A nanobody against a Brachyspira PepSY-like protein

The target was a putative beta-lactamase-inhibitor-like, PepSY-like domain-containing protein from Brachyspira, possibly just one domain of it. Its site ran from a helical stretch bearing Leu25, Ser26 and Asp37 into the loop from Ala41 to Leu45, with Lys60 alongside.

Target sequence: MKKIICTILTLSVLSIYAYGASIALSEVPSKAIAFADKYFADYYLYRATEMGGSYSLIFKGGLKIYVNSNGEWRTVDGGGEEISIAYVEDKVRNAIKKEFPDEKVISIKKNSKNYDIEFKSRRKIAVDLEGNITKKGRW

Starting nanobody: EVQLVESGGGLVQTGGSLRLSCTASGSILSFSNMGWYRQVPGTQYELVAGITKNYRTSYEDSVKGRFTISRDNAKNTLYLQMNSLKPEDTGMYYCAGLLRATGRLSWGQGTQVTVSS

Here is the predicted structure of the unmutated complex.
Amino acid sequence: MKKIICTILTLSVLSIYAYGASIALSEVPSKAIAFADKYFADYYLYRATEMGGSYSLIFKGGLKIYVNSNGEWRTVDGGGEEISIAYVEDKVRNAIKKEFPDEKVISIKKNSKNYDIEFKSRRKIAVDLEGNITKKGRW
Amino acid sequence: EVQLVESGGGLVQTGGSLRLSCTASGSILSFSNMGWYRQVPGTQYELVAGITKNYRTSYEDSVKGRFTISRDNAKNTLYLQMNSLKPEDTGMYYCAGLLRATGRLSWGQGTQVTVSS
Repeated sequence: MKKIICTILTLSVLSIYAYGASIALSEVPSKAIAFADKYFADYYLYRATEMGGSYSLIFKGGLKIYVNSNGEWRTVDGGGEEISIAYVEDKVRNAIKKEFPDEKVISIKKNSKNYDIEFKSRRKIAVDLEGNITKKGRW
Repeated sequence: EVQLVESGGGLVQTGGSLRLSCTASGSILSFSNMGWYRQVPGTQYELVAGITKNYRTSYEDSVKGRFTISRDNAKNTLYLQMNSLKPEDTGMYYCAGLLRATGRLSWGQGTQVTVSS
């Protein structure tokens, strides 16, 4: 390994945690900032990190939003607290509310063909784009 | 470019109060959130108090119950009411806002708060 690689790795130790390097919020794709402003305006955005071309938006109170290189959301993690899912398709959102009216969504991950959802009860589901629900894990 | 200008700092005795103001040169609605930061010697800037465009507030634990952040959109001004001041509150206080259009933090030049025993 070259000494330059060691120097670069030493500098990247400043990004020292599993979440990647801290970056200025201005370096986050504007699409991600707009998403946060539209759907999570009640939360104070104060930090961002970058890892492998993906970004994390970090809010006071434990909310985190993970986005891809284009600023498109991939995961919204409420840090154990309820989050809005107003940004998902009507079929998906309506299916969840119809089937689980008393559950509180605390995490949602967007996959290519479905969503992974965790509730505050710690129950988990997957929901496809047509609103078909699969129970996962312990029920 | 929306500019931020702080005022209201000064010297005050322990237990005293100060009110900081931060006036924007344009609409503060151009920010998604705004906050008061202070520079702790030898460390990074820390968020002391923050407020969202929907008036949700957050506070550093050491100031909770003593400091109150507020905003007046009509006057384009952000406030920090600081009560029961302690020597540990001494520092340079900065107003900052996250610009909605760019994702950049806009910063003021700071106002000094000094709390004497």

Every structure and outcome here was computed, not measured at the bench. Numbering is sequential along each chain rather than by an antibody scheme. All swaps were in the nanobody, and each variant was built on and compared with the incumbent, the best design so far.

1. The first swap, p.Arg100Phe, replaced a CDR3 arginine that lay against target Asp37 and formed a salt bridge with it. The predicted effect was neutral, and the starting design stayed. Phenylalanine still touched Asp37 in a shifted pose, suggesting that this charge pair was dispensable.

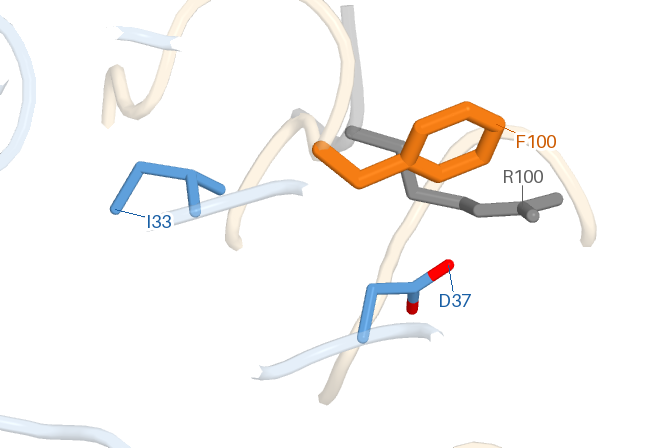
The p.Arg100Phe swap near target Ile33 and Asp37, with the old side chain gray, the new one orange and target residues blue. The close-ups each come from a single predicted structure, whose polar contacts are dashed; the discussion ignores those that don't recur across predictions.

2. In CDR2, p.Lys53Arg changed a lysine that touched target Ala41 and held Asp37 by a salt bridge and a backbone hydrogen bond. The variant ranked better and became the incumbent. Arginine kept both links to Asp37, but the pose moved, losing the Ala41 contact and the hydrogen bond from binder Tyr37 to target Tyr44. A guanidinium group may suit the carboxylate better, though the contacts alone did not explain the gain.

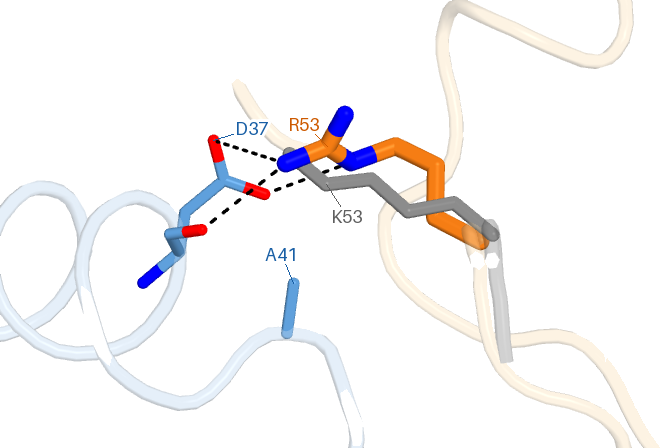
The p.Lys53Arg swap with target Asp37 and Ala41, the old binder laid onto the new pose.

3. Next came p.Asn33Leu + p.Gly103Asp. Asn33 in CDR1 rested against target Tyr44 and hydrogen-bonded to the Leu45 backbone, while Gly103 in CDR3 bonded backbone to backbone with target Ser26. The pair came out far behind in the prediction and was dropped. No reliable binding mode emerged. Leucine lacks a polar side chain and aspartate added charge near the target helix, so either could have been responsible.

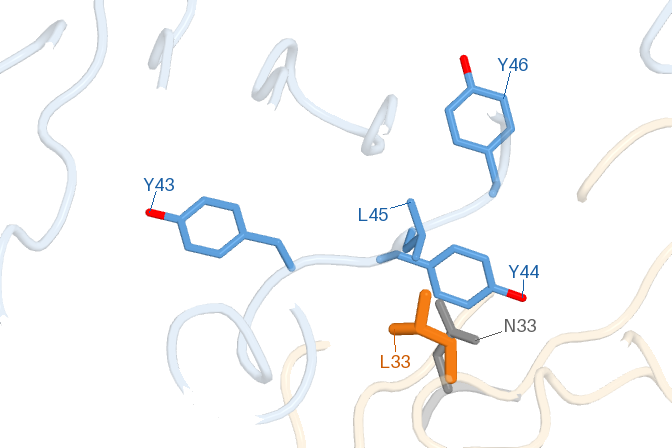
The p.Asn33Leu swap with target Tyr43 through Tyr46, the variant laid onto the earlier design's pose.

4. This variant combined p.Gly35Ser + p.Ile51Leu + p.Asn54Gln + p.Gly103Glu. On the target, Tyr44 was hydrogen-bonded by the Gly35 backbone and grazed by Ile51, Asp42 was bonded by Asn54, and Ser26 by Gly103. The predicted effect was strongly negative, so the incumbent stood. The placement was too uncertain to read contacts from. Crowding at position 35 or the acid at 103 was plausible, but neither was isolated.

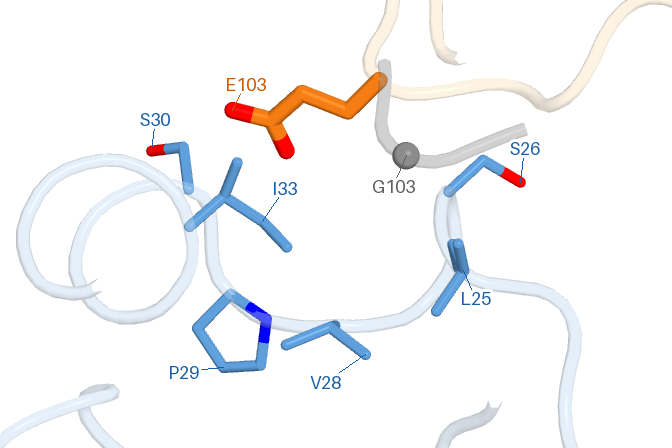
The p.Gly103Glu swap near target Leu25, Ser26, Val28, Pro29, Ser30 and Ile33.

5. In p.Gly50Pro + p.Arg53Lys + p.Gly103Asp + p.Leu105Met, the outgoing Gly50 only brushed target Tyr44, Arg53 held Asp37, Gly103 bonded to Ser26, and Leu105 had no consistent partner. The set was predicted to weaken binding greatly and was discarded. Again the nanobody could not be placed with confidence. An acid at 103 was common to these three setbacks, although here proline could also have distorted the start of CDR2.

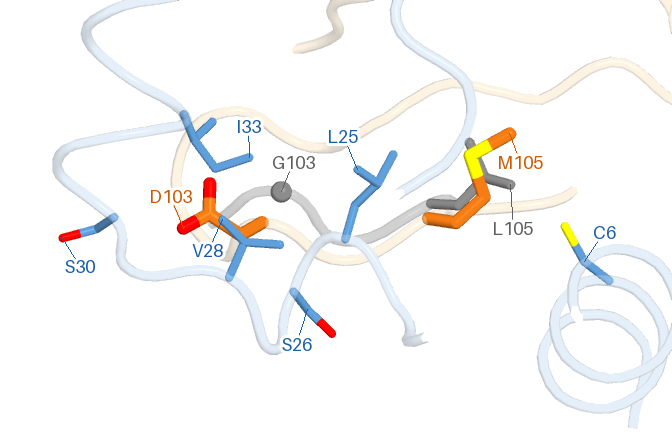
The p.Gly103Asp and p.Leu105Met swaps with target residues including Leu25, Ser26 and Ile33, the variant laid onto the earlier design's pose.

6. The swap p.Asn33Gln lengthened the CDR1 amide that touched target Tyr44 and bonded to the Leu45 backbone. It was expected to help and was carried forward. Glutamine preserved both interactions and also nestled against Leu45. Binder Tyr37 regained its bond to target Tyr44, and Arg53 met Ala41. The longer reach probably let the backbone bond form with the two surfaces better seated.

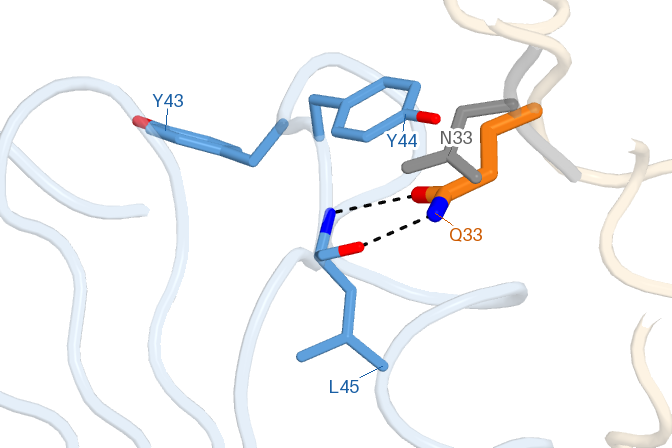
The p.Asn33Gln swap with target Tyr43, Tyr44 and Leu45.

7. With p.Asn54Leu + p.Leu105Glu, the residues replaced were Asn54, which now touched target Ala41 as well as bonding to Asp42, and Leu105, which skimmed target Lys3 and Leu25. This variant came out ahead in the prediction, and both swaps were kept. Leu54 gave up the hydrogen bond but covered Ala41 and Asp42, while Glu105 settled against Leu25. Closer packing may have outweighed the lost bond, though credit could not be divided.

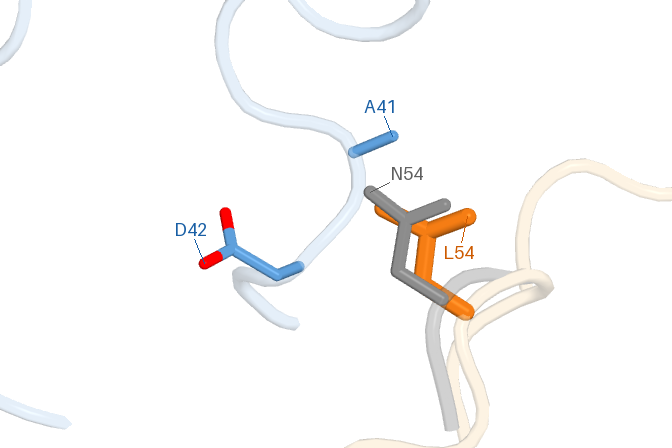
The p.Asn54Leu swap with target Ala41 and Asp42.

8. In CDR2, p.Gly50Val put a branched side chain where glycine had only grazed target Tyr44. It ranked far worse and was rejected. Valine pressed against Tyr44 and the pose shifted. Binder Ser58 gained a hydrogen bond to target Lys60 and Arg104 met Ser26, but Thr52 lost Tyr43 and Tyr44, and Leu47 lost Lys60. The glycine apparently left room that Tyr44 needed.

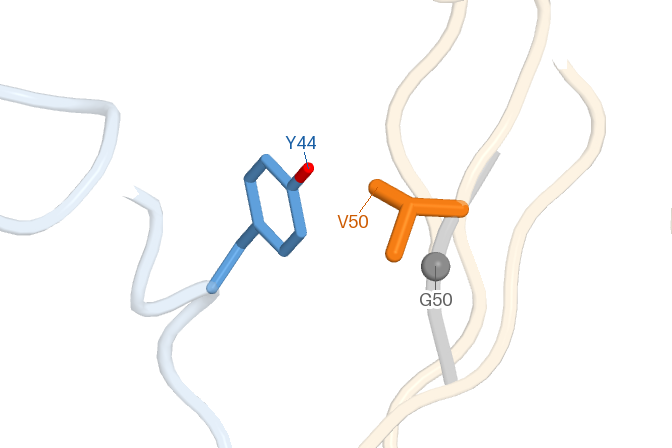
The p.Gly50Val swap with target Tyr44.

9. At the same position, p.Gly50Phe set an aromatic ring in place of that glancing contact with target Tyr44. The swap was expected to hurt, and glycine stayed. The ring reached Tyr44 and Lys60, and binder Leu98 met target Leu45. However, Thr52 lost Tyr44 and its bond to the Ala41 backbone, and Ser58 left Lys60. Displacement again seemed likely, though the milder penalty than valine's showed that size was not everything.

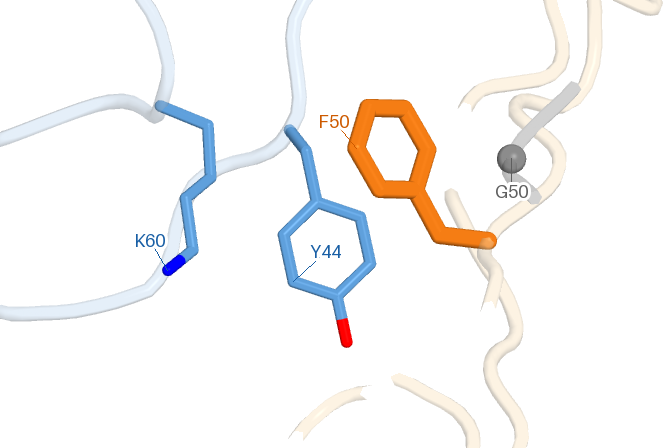
The p.Gly50Phe swap with target Tyr44 and Lys60.

10. All three CDRs changed in p.Ser32Ile + p.Met34Ile + p.Arg56Lys + p.Gly103Tyr. Ser32 had been marginally in touch with target Asp37, Met34 with Tyr44, and Gly103 with Leu25, Ser26 and Ile33, while Arg56 lay against Asp42. The predicted effect was positive, making this the incumbent. Tyr103 spread over target Ser30, Ile33 and Ala34, and Ile32 leaned on Asp37. Ile34 and Lys56 behaved like their predecessors. In the adjusted pose, the Gly35 backbone bonded to target Tyr44, Glu105 made a backbone bond with Ser26, and Leu47 reached Tyr46, while Arg53 left Ala41 and Arg100 left Asp37. Covering the helix with uncharged bulk was a plausible benefit, but no swap was tested alone.

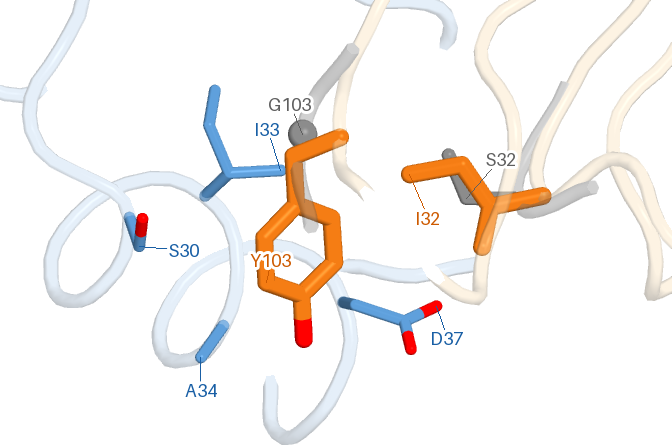
The p.Gly103Tyr and p.Ser32Ile swaps with target Ser30, Ile33, Ala34 and Asp37.

11. The pair p.Tyr59Asn + p.Leu98Phe altered two lightly engaged residues, Tyr59 of CDR2 near target Lys60 and Leu98 of CDR3 near target Leu25 and Ile33. It ranked worse and was not kept. Asn59 remained peripheral. Phe98 made fuller contact with Leu25 and Ile33, but the pose moved and Glu105 lost its bond to Ser26. The ring may have nudged CDR3 aside, although the loss of Tyr59 could also have mattered.

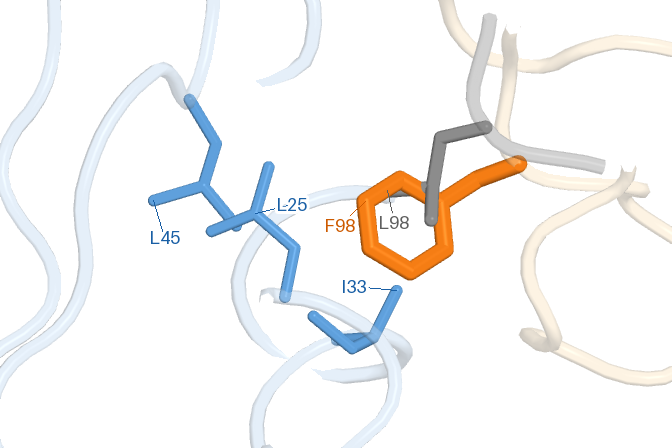
The p.Leu98Phe swap with target Leu25, Ile33 and Leu45.

12. The swap p.Thr52Trp enlarged a CDR2 residue that bonded to the target's Ala41 backbone and sat against Asp42, Tyr43 and Tyr44. It was predicted to weaken binding sharply, so threonine remained. Tryptophan retained those contacts, but Arg53 lost both links to Asp37, touching Ala41 instead, and Gly35 lost its bond to Tyr44. The indole probably wedged its neighbors away from their partners.

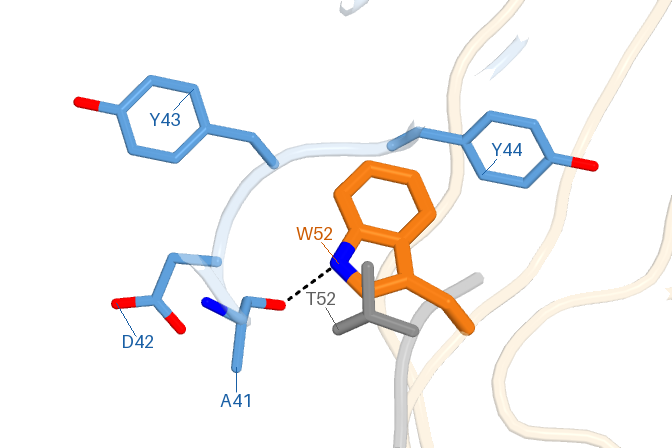
The p.Thr52Trp swap with target Ala41 through Tyr44.

13. With p.Gly50Tyr, a phenol replaced the glycine at the edge of target Tyr44. The variant finished far behind in the prediction and was set aside. Tyrosine contacted Tyr44 and Lys60 and shifted the pose. Thr52 gained a bond to Asp42 but left Tyr44, Gly35 lost its bond to Tyr44, and Leu47 lost Tyr46. As with valine and phenylalanine, filling this space seemed to disrupt the arrangement around Tyr44.

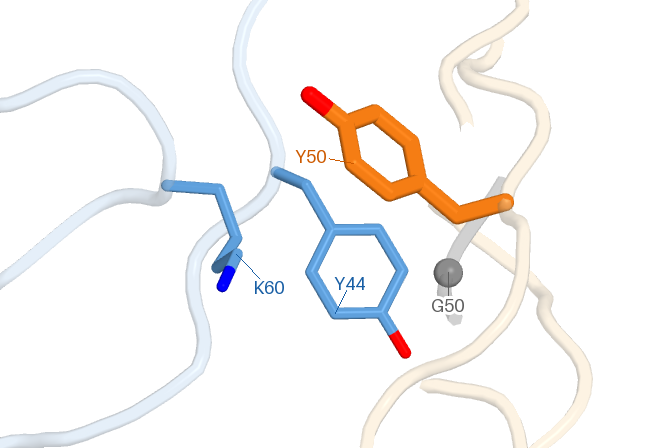
The p.Gly50Tyr swap with target Tyr44 and Lys60.

14. Back in CDR1, p.Gln33Arg replaced the glutamine that touched target Tyr44 and Leu45 and bonded to the Leu45 backbone. It ranked about level, leaving the incumbent in place. Arginine kept the backbone bond and the Tyr44 contact, though the Leu45 packing and the bond between Glu105 and Ser26 disappeared as the pose moved. A long hydrogen-bond donor seemed sufficient, with or without charge.

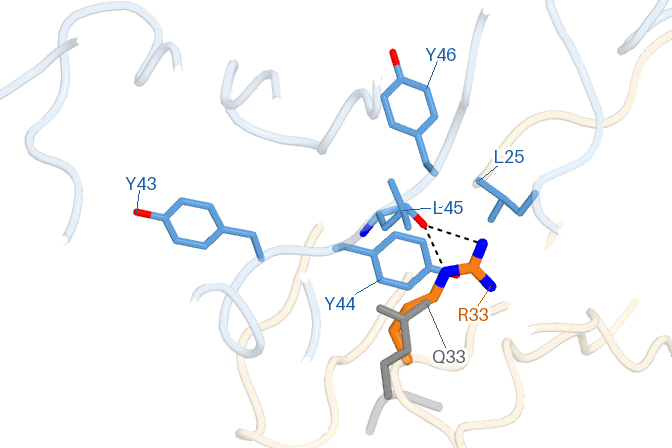
The p.Gln33Arg swap with target Leu25 and Tyr43 through Tyr46.

15. The swap p.Tyr59Phe removed the hydroxyl from a CDR2 residue that scarcely reached target Lys60. The prediction was essentially unchanged, and tyrosine stayed. The pose shifted, but phenylalanine was equally peripheral, so the hydroxyl probably contributed little.

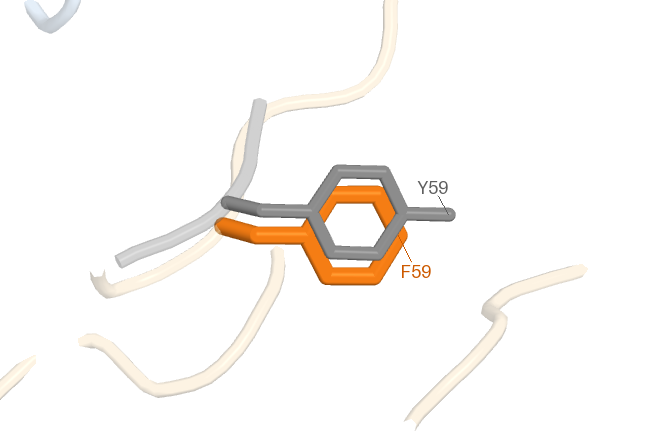
The p.Tyr59Phe swap, with no target residue close enough to be drawn.

The best design was variant 10, which ranked far better than the start and had a confidently predicted interface. It carried p.Ser32Ile + p.Asn33Gln + p.Met34Ile + p.Lys53Arg + p.Asn54Leu + p.Arg56Lys + p.Gly103Tyr + p.Leu105Glu.

Final nanobody: EVQLVESGGGLVQTGGSLRLSCTASGSILSFIQIGWYRQVPGTQYELVAGITRLYKTSYEDSVKGRFTISRDNAKNTLYLQMNSLKPEDTGMYYCAGLLRATYRESWGQGTQVTVSS

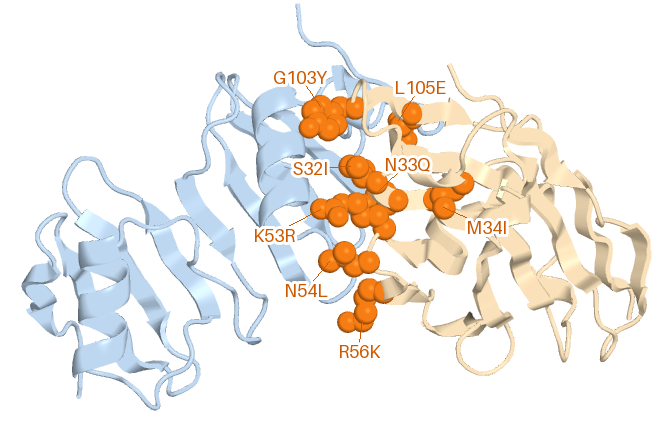
The whole final complex, with the target pale blue, the binder pale orange and side chains that differ from the start as orange spheres.

The predictions favored a close fit around target Tyr44, held by binder Gly35, Tyr37, Leu47 and a compact Thr52, with glycine at 50 leaving room. They preferred a long donor at binder position 33 for the target's Leu45 backbone, and arginine at 53 for Asp37. With support only from combined swaps, they also favored leucine at 54 over target Ala41 and Asp42, isoleucine at 32 beside Asp37, tyrosine at 103 on the helix, and glutamate at 105 by Leu25 and Ser26. They argued against added bulk at binder positions 50 and 52 and, less certainly, against an acid at 103 or phenylalanine at 98. New contacts tended not to pay when they displaced those around the target's Ala41 to Leu45 loop.